# Design review: a nanobody against a Streptococcus phage-related protein

The target was a phage-related protein from Streptococcus.

Target sequence: MHTIYFYKDKHGNQPVLDYMKELASLNSKDSRIKLNKLNDYIELLSQQGTRAGEPYIKHLEAEIWELRPLRDRILFVAWIDGSFVLLHHFVKKTQKTPRREIEKAKRELQDLKERGLKDEE

Starting nanobody, numbered sequentially along the chain: EVQLVESGGGLVQAGGSLRLSCAASGFTVSDYRMYWYRQAPGKQRVVVASINIGGSITYSNSVKGRFTISRDNAKNTVYLQMNSLKPEDTAVYYCARSAITDVKLEYHWGQGTQVTVSS

Co-folded model of the target and the binder:
């Protein structure tokens, strides 16, 4: 089993968790299907790590990996003690992951390295 | 205060049946994703079956058609009906609850119940 963490930026935003809360608040069949798939893939990552492989999980570059539930993409990194950190989501519009999303994930990883996972409350 | 207590394990002949129970306390089972996992000797713990908040069910390929997960909300209990048991089903079976906190995906585990299938 692999511990799955949700990235929180320095302003307190949690991109993946906030998106999941948004989906949970919507009253549509589409949002329910998306939320169920997100949960399924996050659980798959917890159960199998990156060994789940394609079509579920893809390595992009450097430390950056991607979960692929339906048209949603969640960028994530491996972390200490065999854990993973989910950084942010985007919706797939092209076959290749946009450079801007990879660069955003690298900035999120750098922030994570500087501040760690703990909330300063 | 979250507790999961498995029961119903034992020794059974191949082709036989067992029903596992997971009595939960400290939370309502219908509010969470609930799992049965198993751990065979020398192997890692793997998922067997799940039931989601909305009642959607998933099985691993190795047990599909033979095992049935269910829940009884009045008794706050999750079940695993295991039919057509095989020697490779021999494992410790764990009930689990998963939940997303503000920080992580968190699991709570029962103590496990041993299932042994003799040939």
């Amino acid at each position: 089993m692999h511990t799955i963490y949700f990235y929180k930026d320095k302003h307190g935003n949690q991109p993946v968790l906030d998106y999941m809360k948004e989906l949970a608040s919507l009253n549509s069949k589409d949002s329910r299907i998306k939320l169920n798939k997100l949960n399924d893939y996050i659980e798959l990552l917890s159960q199998q790590g990156t060994r789940a492989g394609e079509p579920y999980i893809k390595h992009l570059e450097a430390e950056i990996w991607e979960l692929r539930p339906l048209r949603d993409r969640i960028l994530f990194v491996a972390w200490i003690d065999g854990s993973f950190v989910l950084l942010h989501h985007f919706v797939k519009k092209t076959q290749k992951t946009p450079r801007r999303e990879i660069e955003k994930a690298k900035r999120e990883l750098q922030d994570l390295k500087e501040r760690g996972l703990k909330d300063e409350e | 205060e979250v507790q999961l207590v498995e029961s119903g394990g034992g020794l059974v002949q191949a082709g036989g049946s067992l029903r596992l129970s997971c009595a939960a306390s400290g939370f309502t089972v219908s509010d969470y994703r609930m799992y049965w996992y198993r751990q065979a000797p020398g192997k890692q713990r793997v998922v067997v079956a799940s039931i989601n908040i909305g009642g959607s069910i998933t099985y691993s390929n190795s047990v599909k058609g033979r095992f049935t997960i269910s829940r009884d909300n009045a008794k706050n209990t999750v079940y695993l009906q295991m039919n057509s048991l095989k020697p490779e089903d021999t494992a410790v079976y764990y009930c689990a609850r998963s939940a997303i906190t503000d920080v992580k995906l968190e699991y709570h585990w029962g103590q496990g119940t041993q299932v042994t299938v003799s040939s």

All structures and binding effects described here were computed rather than measured.

## 1. I100->L/L105->F

The predicted consequence of I100->L/L105->F for complex formation was a large loss. In the binder's CDR3, I100 had rested against target F6 and M20, while L105 touched target I4 and E43 and shared a backbone hydrogen bond with I4. The candidate could not be placed reliably. Both replacements were hydrophobic, suggesting a problem of shape, though their effects could not be separated.

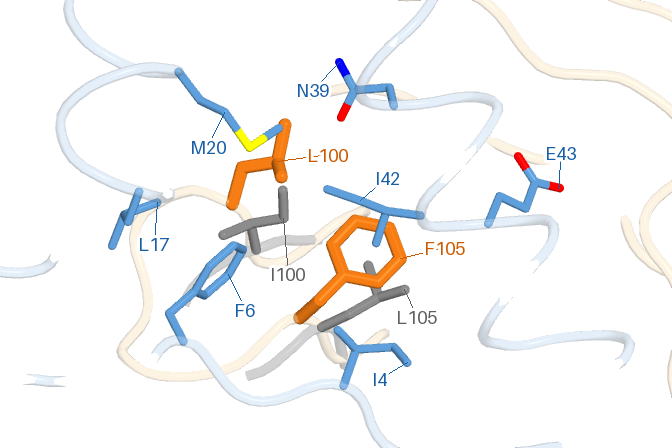
I100->L/L105->F near target I4, F6, M20 and E43, with old side chains gray, new ones orange and target residues blue. The close-ups each come from a single predicted structure, whose polar contacts are dashed; the discussion ignores those that don't recur across predictions.

## 2. I53->P

The short version for I53->P was better predicted binding, and the substitution was carried forward. Neither residue at this CDR2 position kept a consistent contact with the target, so contacts did not explain the gain. Proline restricts the backbone and may have steadied the loop.

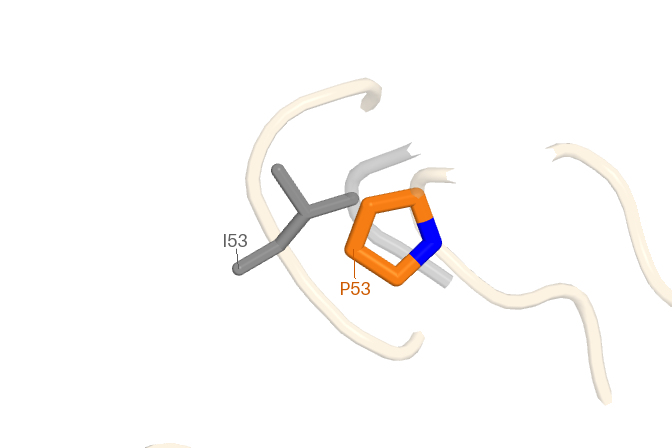
I53->P, with no target residue near enough to be shown.

## 3. Y107->W

The Y107->W candidate was expected to bind far more tightly than the best design so far, and replaced it. The CDR3 tyrosine had touched target M1 and hydrogen-bonded to E43. Tryptophan lay against target M1, E43 and Q47 and hydrogen-bonded to S46, so its larger ring probably covered this patch better while still offering a donor.

Binder Y35 also gained packing and a hydrogen bond with target Q47, and binder S98 settled against target E43, although binder R33 lost contact with target N39.

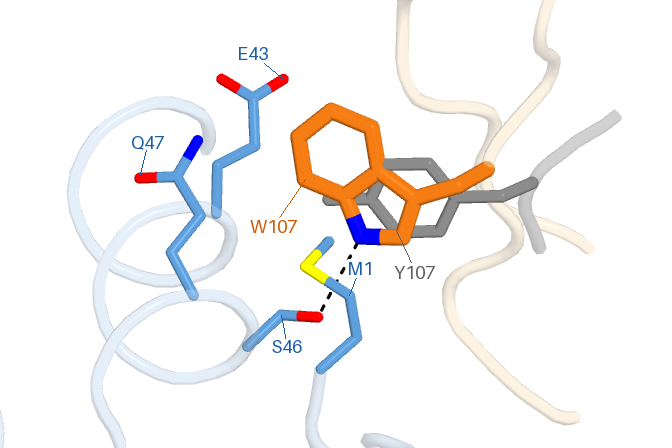
Y107->W beside target M1, E43, S46 and Q47.

## 4. I100->N

Introducing I100->N greatly decreased predicted affinity. Asparagine still touched target F6 and added a hydrogen bond to N39, but gave up M20, while binder Y35 stopped packing against target Q47. A polar amide was probably a poor exchange for isoleucine beside these hydrophobic residues.

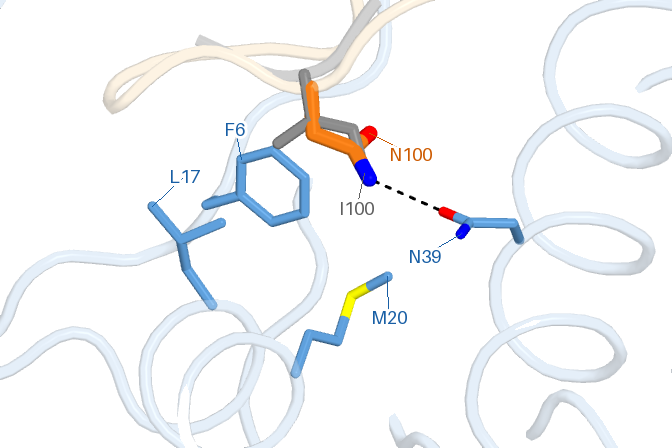
I100->N among target F6, L17, M20 and N39.

## 5. R33->Y/W107->Y

For R33->Y/W107->Y, the computed effect on binding was a large loss. In CDR1, position 33 traded its salt bridge with target D40 for contact with N39. Position 107 regained its hydrogen bond to target E43 but lost S46 and Q47. Undoing candidate 3's substitution probably contributed, leaving the separate effect of R33->Y unknown.

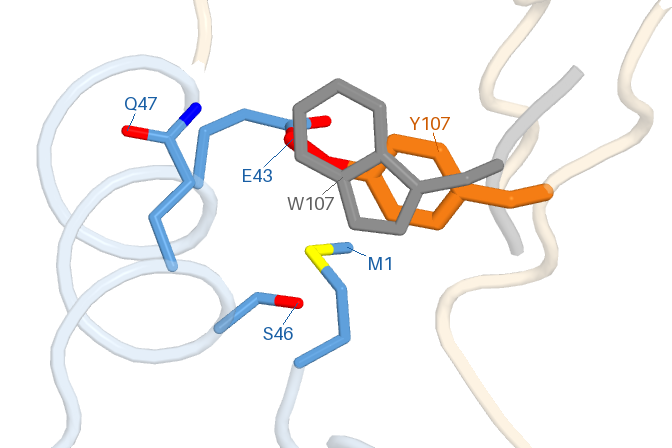
The W107->Y substitution with target M1, E43, S46 and Q47.

## 6. R33->K

In short, R33->K gave much worse predicted binding. Lysine kept the salt bridge to target D40 and added another to E43. However, binder Y35 lost its hold on target Q47, and framework Y37 switched from target M1 to Q47. Preserving the charge was apparently not enough to preserve the surrounding interface.

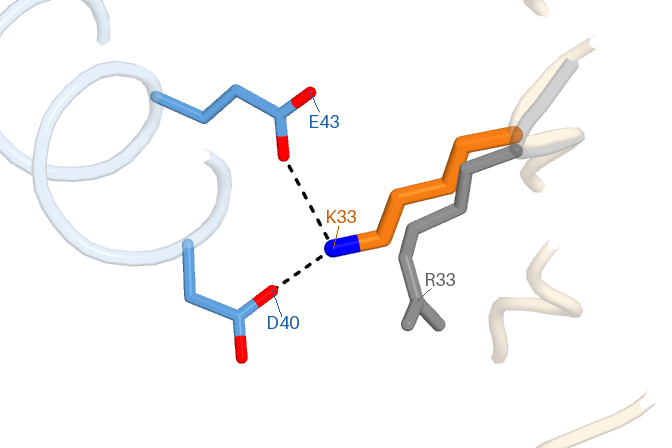
R33->K near target D40 and E43, with the old binder overlaid on the new pose.

## 7. D102->Y/K104->I

The D102->Y/K104->I candidate was predicted to bind far less tightly than the best design so far. In CDR3, D102 had made a backbone hydrogen bond with target Q14 and a salt bridge with K21, while K104 lay against target Y5. No dependable complex emerged. Losing the salt bridge may have mattered, but neither substitution was tested alone.

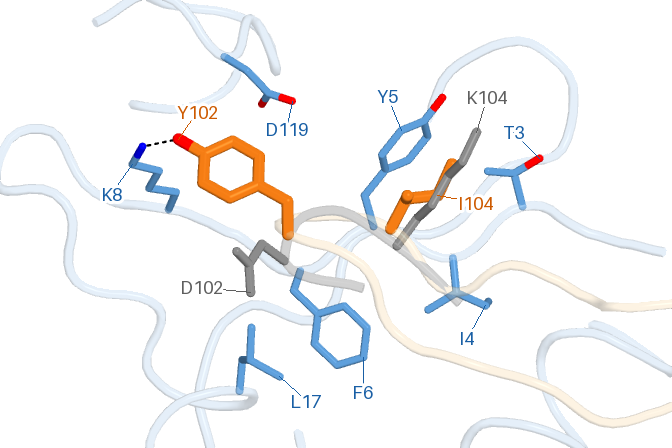
D102->Y/K104->I near target Y5, F6, K8 and L17.

## 8. N52->Y

Introducing N52->Y sharply lowered modelled affinity. The CDR2 asparagine had only grazed target D40, whereas tyrosine hydrogen-bonded to D40 and to the backbone of target N36, also resting against that residue. Meanwhile, binder Y35 lost target Q47, and binder Y37 moved from target M1 to Q47. The larger side chain may have won its contacts by shifting the binder.

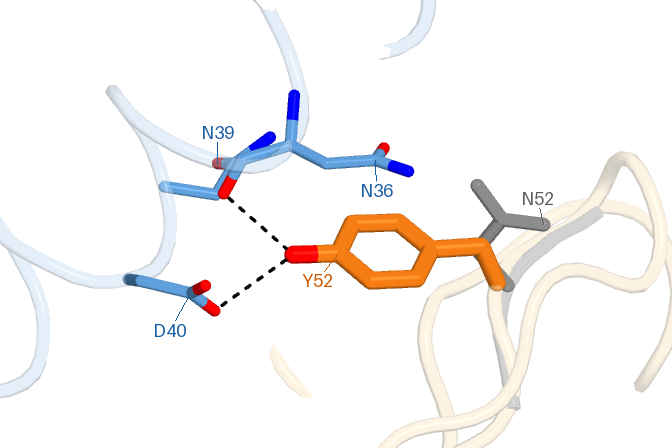
N52->Y near target N36, N39 and D40, with the old binder overlaid on the new pose.

## 9. L105->Y

The predicted consequence of L105->Y was a large loss of binding. Leucine had fitted against target I4, I42 and E43, with its backbone bonded to that of I4. The tyrosine candidate had no trustworthy placement. A long, polar-tipped ring probably fitted poorly where the target's strand and helix met.

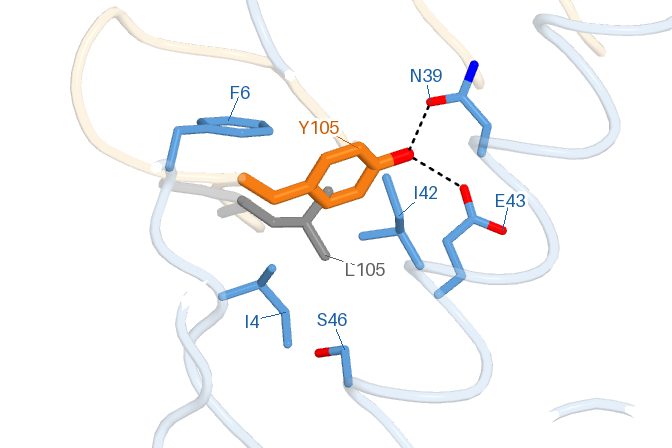
L105->Y beside target I4, F6, I42 and E43.

## 10. L105->I

The verdict on L105->I was much worse predicted binding. Isoleucine matches leucine in size and hydrophobicity, yet the binding geometry became uncertain. Branching nearer the backbone may have disturbed the fit against target I4 and I42. Together with candidate 9, this suggested that the site depended on leucine's particular shape.

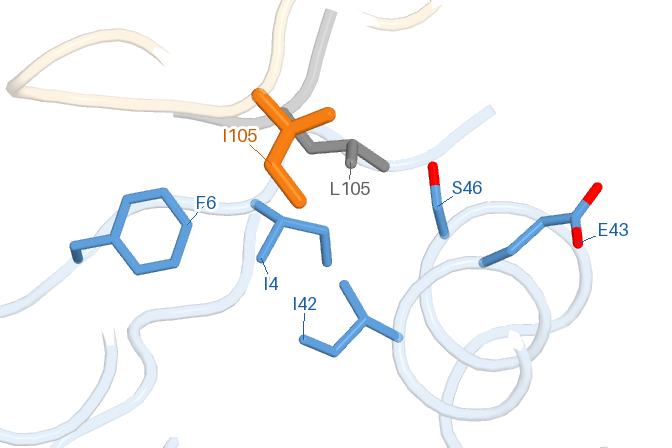
L105->I beside target I4, F6, I42 and E43.

## 11. Y35->T

Taken alone, Y35->T was expected to make binding far weaker than in the best design so far. The CDR1 tyrosine had supplied packing and hydrogen bonds to target E43 and Q47, whereas threonine scarcely reached E43. Binder R33 gained contacts, including a salt bridge to target E43, but framework Y37 and V47 lost target M1 and Q47, respectively. Threonine seemed too short to span the site.

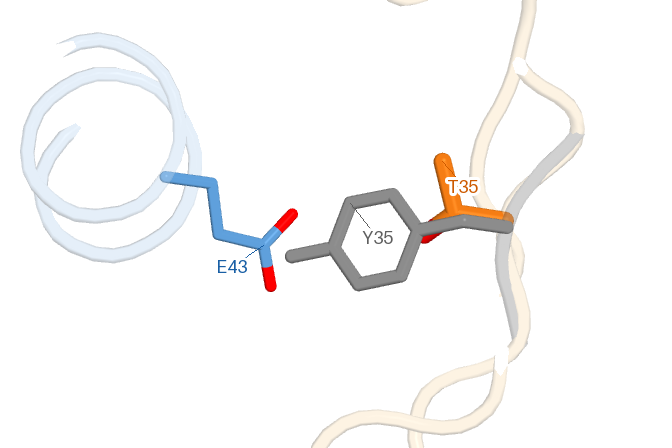
Y35->T near target E43, with the old binder overlaid on the new pose.

## 12. D102->L

Introducing D102->L greatly reduced predicted affinity. Leucine could not reproduce aspartate's salt bridge with target K21, and no reliable complex showed whether the backbone bond to target Q14 survived. This was consistent with candidate 7 and suggested a need for negative charge here.

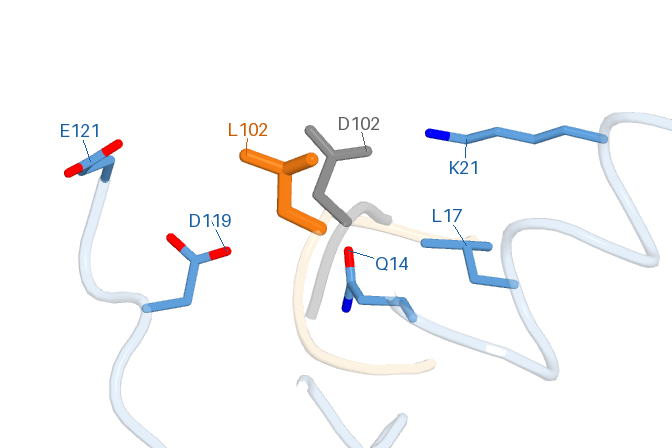
D102->L near target Q14, L17 and K21.

## 13. K104->H/L105->F

For K104->H/L105->F, the modelled result was a large loss of binding. The original pair had contacted target Y5, I4, I42 and E43, but the candidate found no convincing placement. The sensitivity of position 105 made phenylalanine a plausible cause, without excluding histidine.

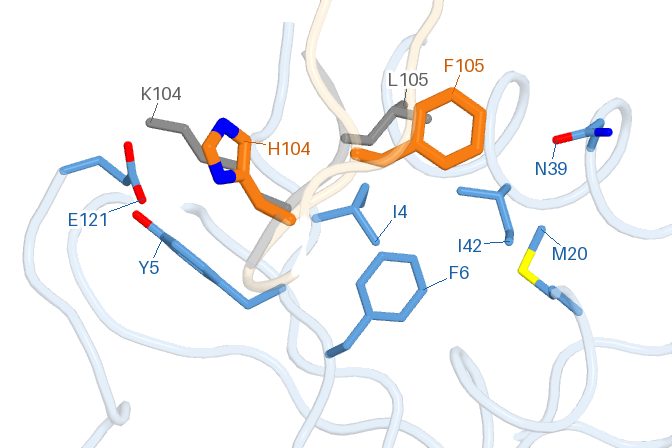
K104->H/L105->F near target I4, Y5, F6 and I42.

## 14. I100->F

The short version for I100->F was much worse expected binding. Phenylalanine kept target F6 and M20 and added L17 and N39, while binder N52 gained a hydrogen bond to target N36. However, binder Y35 lost target Q47, and binder Y37 lost target M1. Accommodating the ring may have compromised the fit elsewhere. With candidate 4, this pointed to a hydrophobic side chain of moderate size.

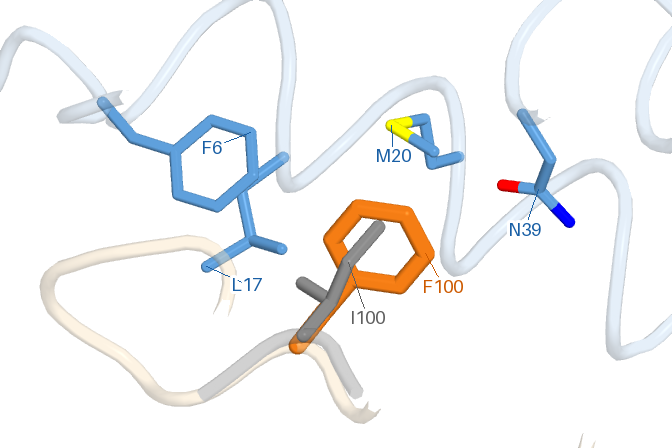
I100->F among target F6, L17, M20 and N39.

## 15. Y35->D

The Y35->D candidate was predicted to bind far less tightly than the best design so far. Its position on the target was uncertain. Like threonine, aspartate lacked the ring that had spanned target E43 and Q47, and its negative charge may also have repelled E43.

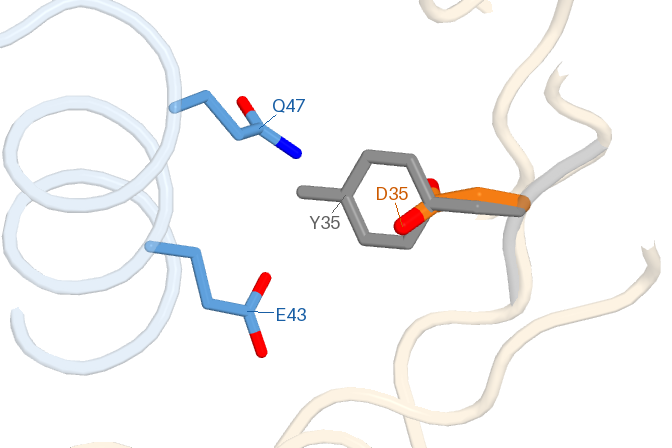
Y35->D near target E43 and Q47, with the candidate overlaid on the earlier design's pose.

## 16. W107->M

Introducing W107->M steeply decreased computed affinity. Methionine retained target M1 but lost E43, Q47 and the hydrogen bond to S46. Binder Y35, S98 and V103 also lost packing, although binder R33 gained some against target E43. A flexible chain apparently could not replace the broad indole ring.

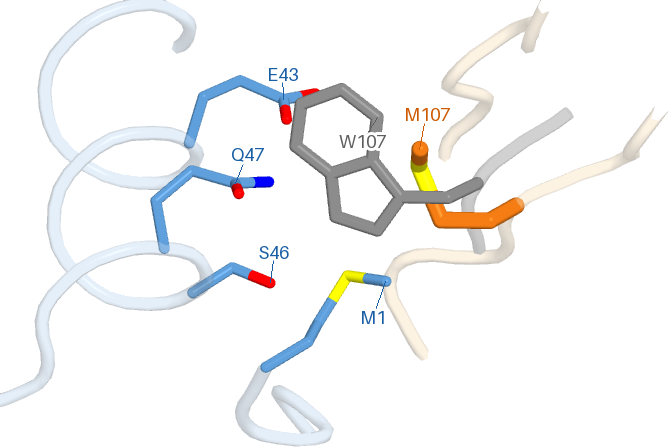
W107->M beside target M1, E43, S46 and Q47.

## 17. S98->N

The predicted effect of S98->N on complex formation was a large loss. This CDR3 serine had sat against target E43 and hydrogen-bonded to it, whereas the candidate could not be positioned with confidence. Asparagine can also donate hydrogen bonds, so its extra bulk or different geometry was a plausible obstacle.

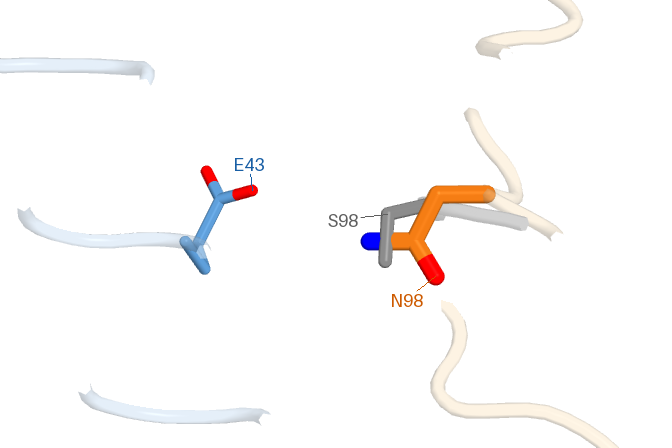
S98->N beside target E43.

## 18. K104->M/W107->L

In brief, K104->M/W107->L gave much worse predicted binding. Binder K104 had contacted target Y5, and W107 had engaged target M1, E43, S46 and Q47. No credible arrangement emerged for the candidate. Removing tryptophan probably hurt, as in candidate 16, but each substitution's share remained unknown.

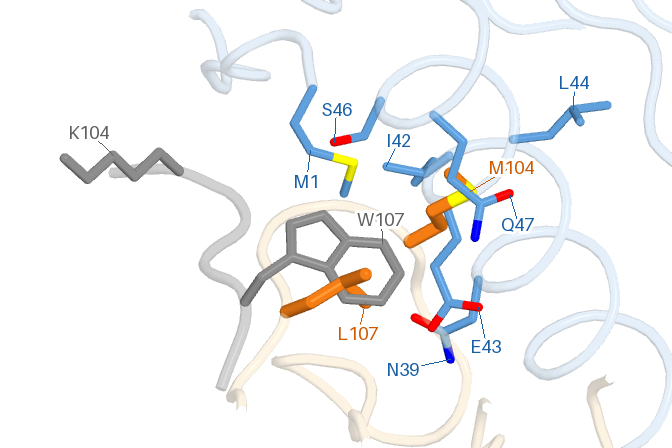
K104->M/W107->L near target M1, E43, S46 and Q47, with the candidate overlaid on the earlier design's pose.

## 19. S30->D/G54->E

The S30->D/G54->E candidate was expected to bind more tightly than the best design so far, and both substitutions were kept. In CDR2, E54 hydrogen-bonded to target N36, where glycine had made no lasting contact. Position 30 in CDR1 had no persistent partner before or after. The new bond offered a plausible explanation, but neither substitution was isolated.

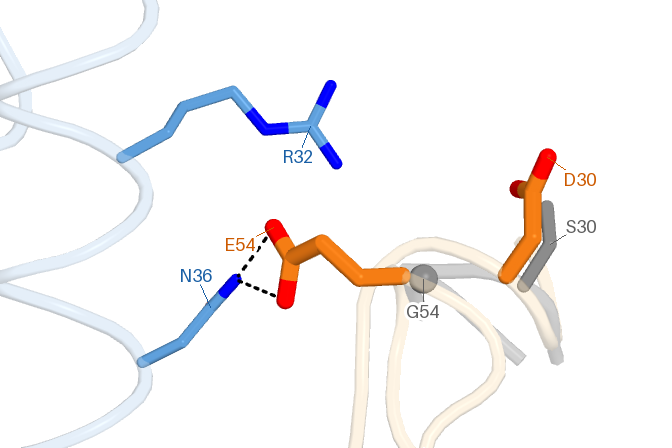
S30->D/G54->E with target R32 and N36.

## The final design and what the target wants

Candidate 19 was the best design overall. It carried S30->D/I53->P/G54->E/Y107->W and was predicted to bind far better than the starting nanobody, with a confidently modelled interface.

Final sequence: EVQLVESGGGLVQAGGSLRLSCAASGFTVDDYRMYWYRQAPGKQRVVVASINPEGSITYSNSVKGRFTISRDNAKNTVYLQMNSLKPEDTAVYYCARSAITDVKLEWHWGQGTQVTVSS

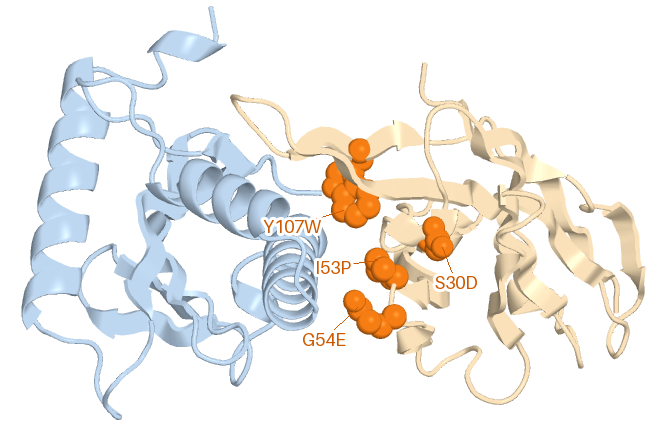
The final complex, with the target pale blue, the binder pale orange and side chains that differ from the start as orange spheres.

The predictions favored a CDR3 whose backbone paired with the target's strand, through binder V103 with target F6 and binder L105 with target I4. Around that pairing, they favored leucine at 105, a medium-sized hydrophobic isoleucine at 100 against target F6 and M20, and aspartate at 102 facing target K21. Binder K104 lay against target Y5, but was never changed alone.

Along the target's helix, the preferred binder residues were tryptophan at 107 for broad packing and a bond to target S46, tyrosine at 35 spanning target E43 and Q47, a small serine at 98 beside E43, and arginine at 33 opposite target D40. Framework Y37, V47 and W109 added contacts around target M1 and Q47 and were not varied. At the edge, the predictions favored proline at 53 and the acidic pair at 30 and 54.

They argued against reshaping binder L105, shrinking Y35 or W107, enlarging S98, making I100 polar or aromatic, and removing the charge of D102. Extra local contacts were a poor guide: R33->K, N52->Y and I100->F all added some, yet each separated binder Y35 from target Q47 and binder Y37 from target M1, and each was predicted to bind far worse.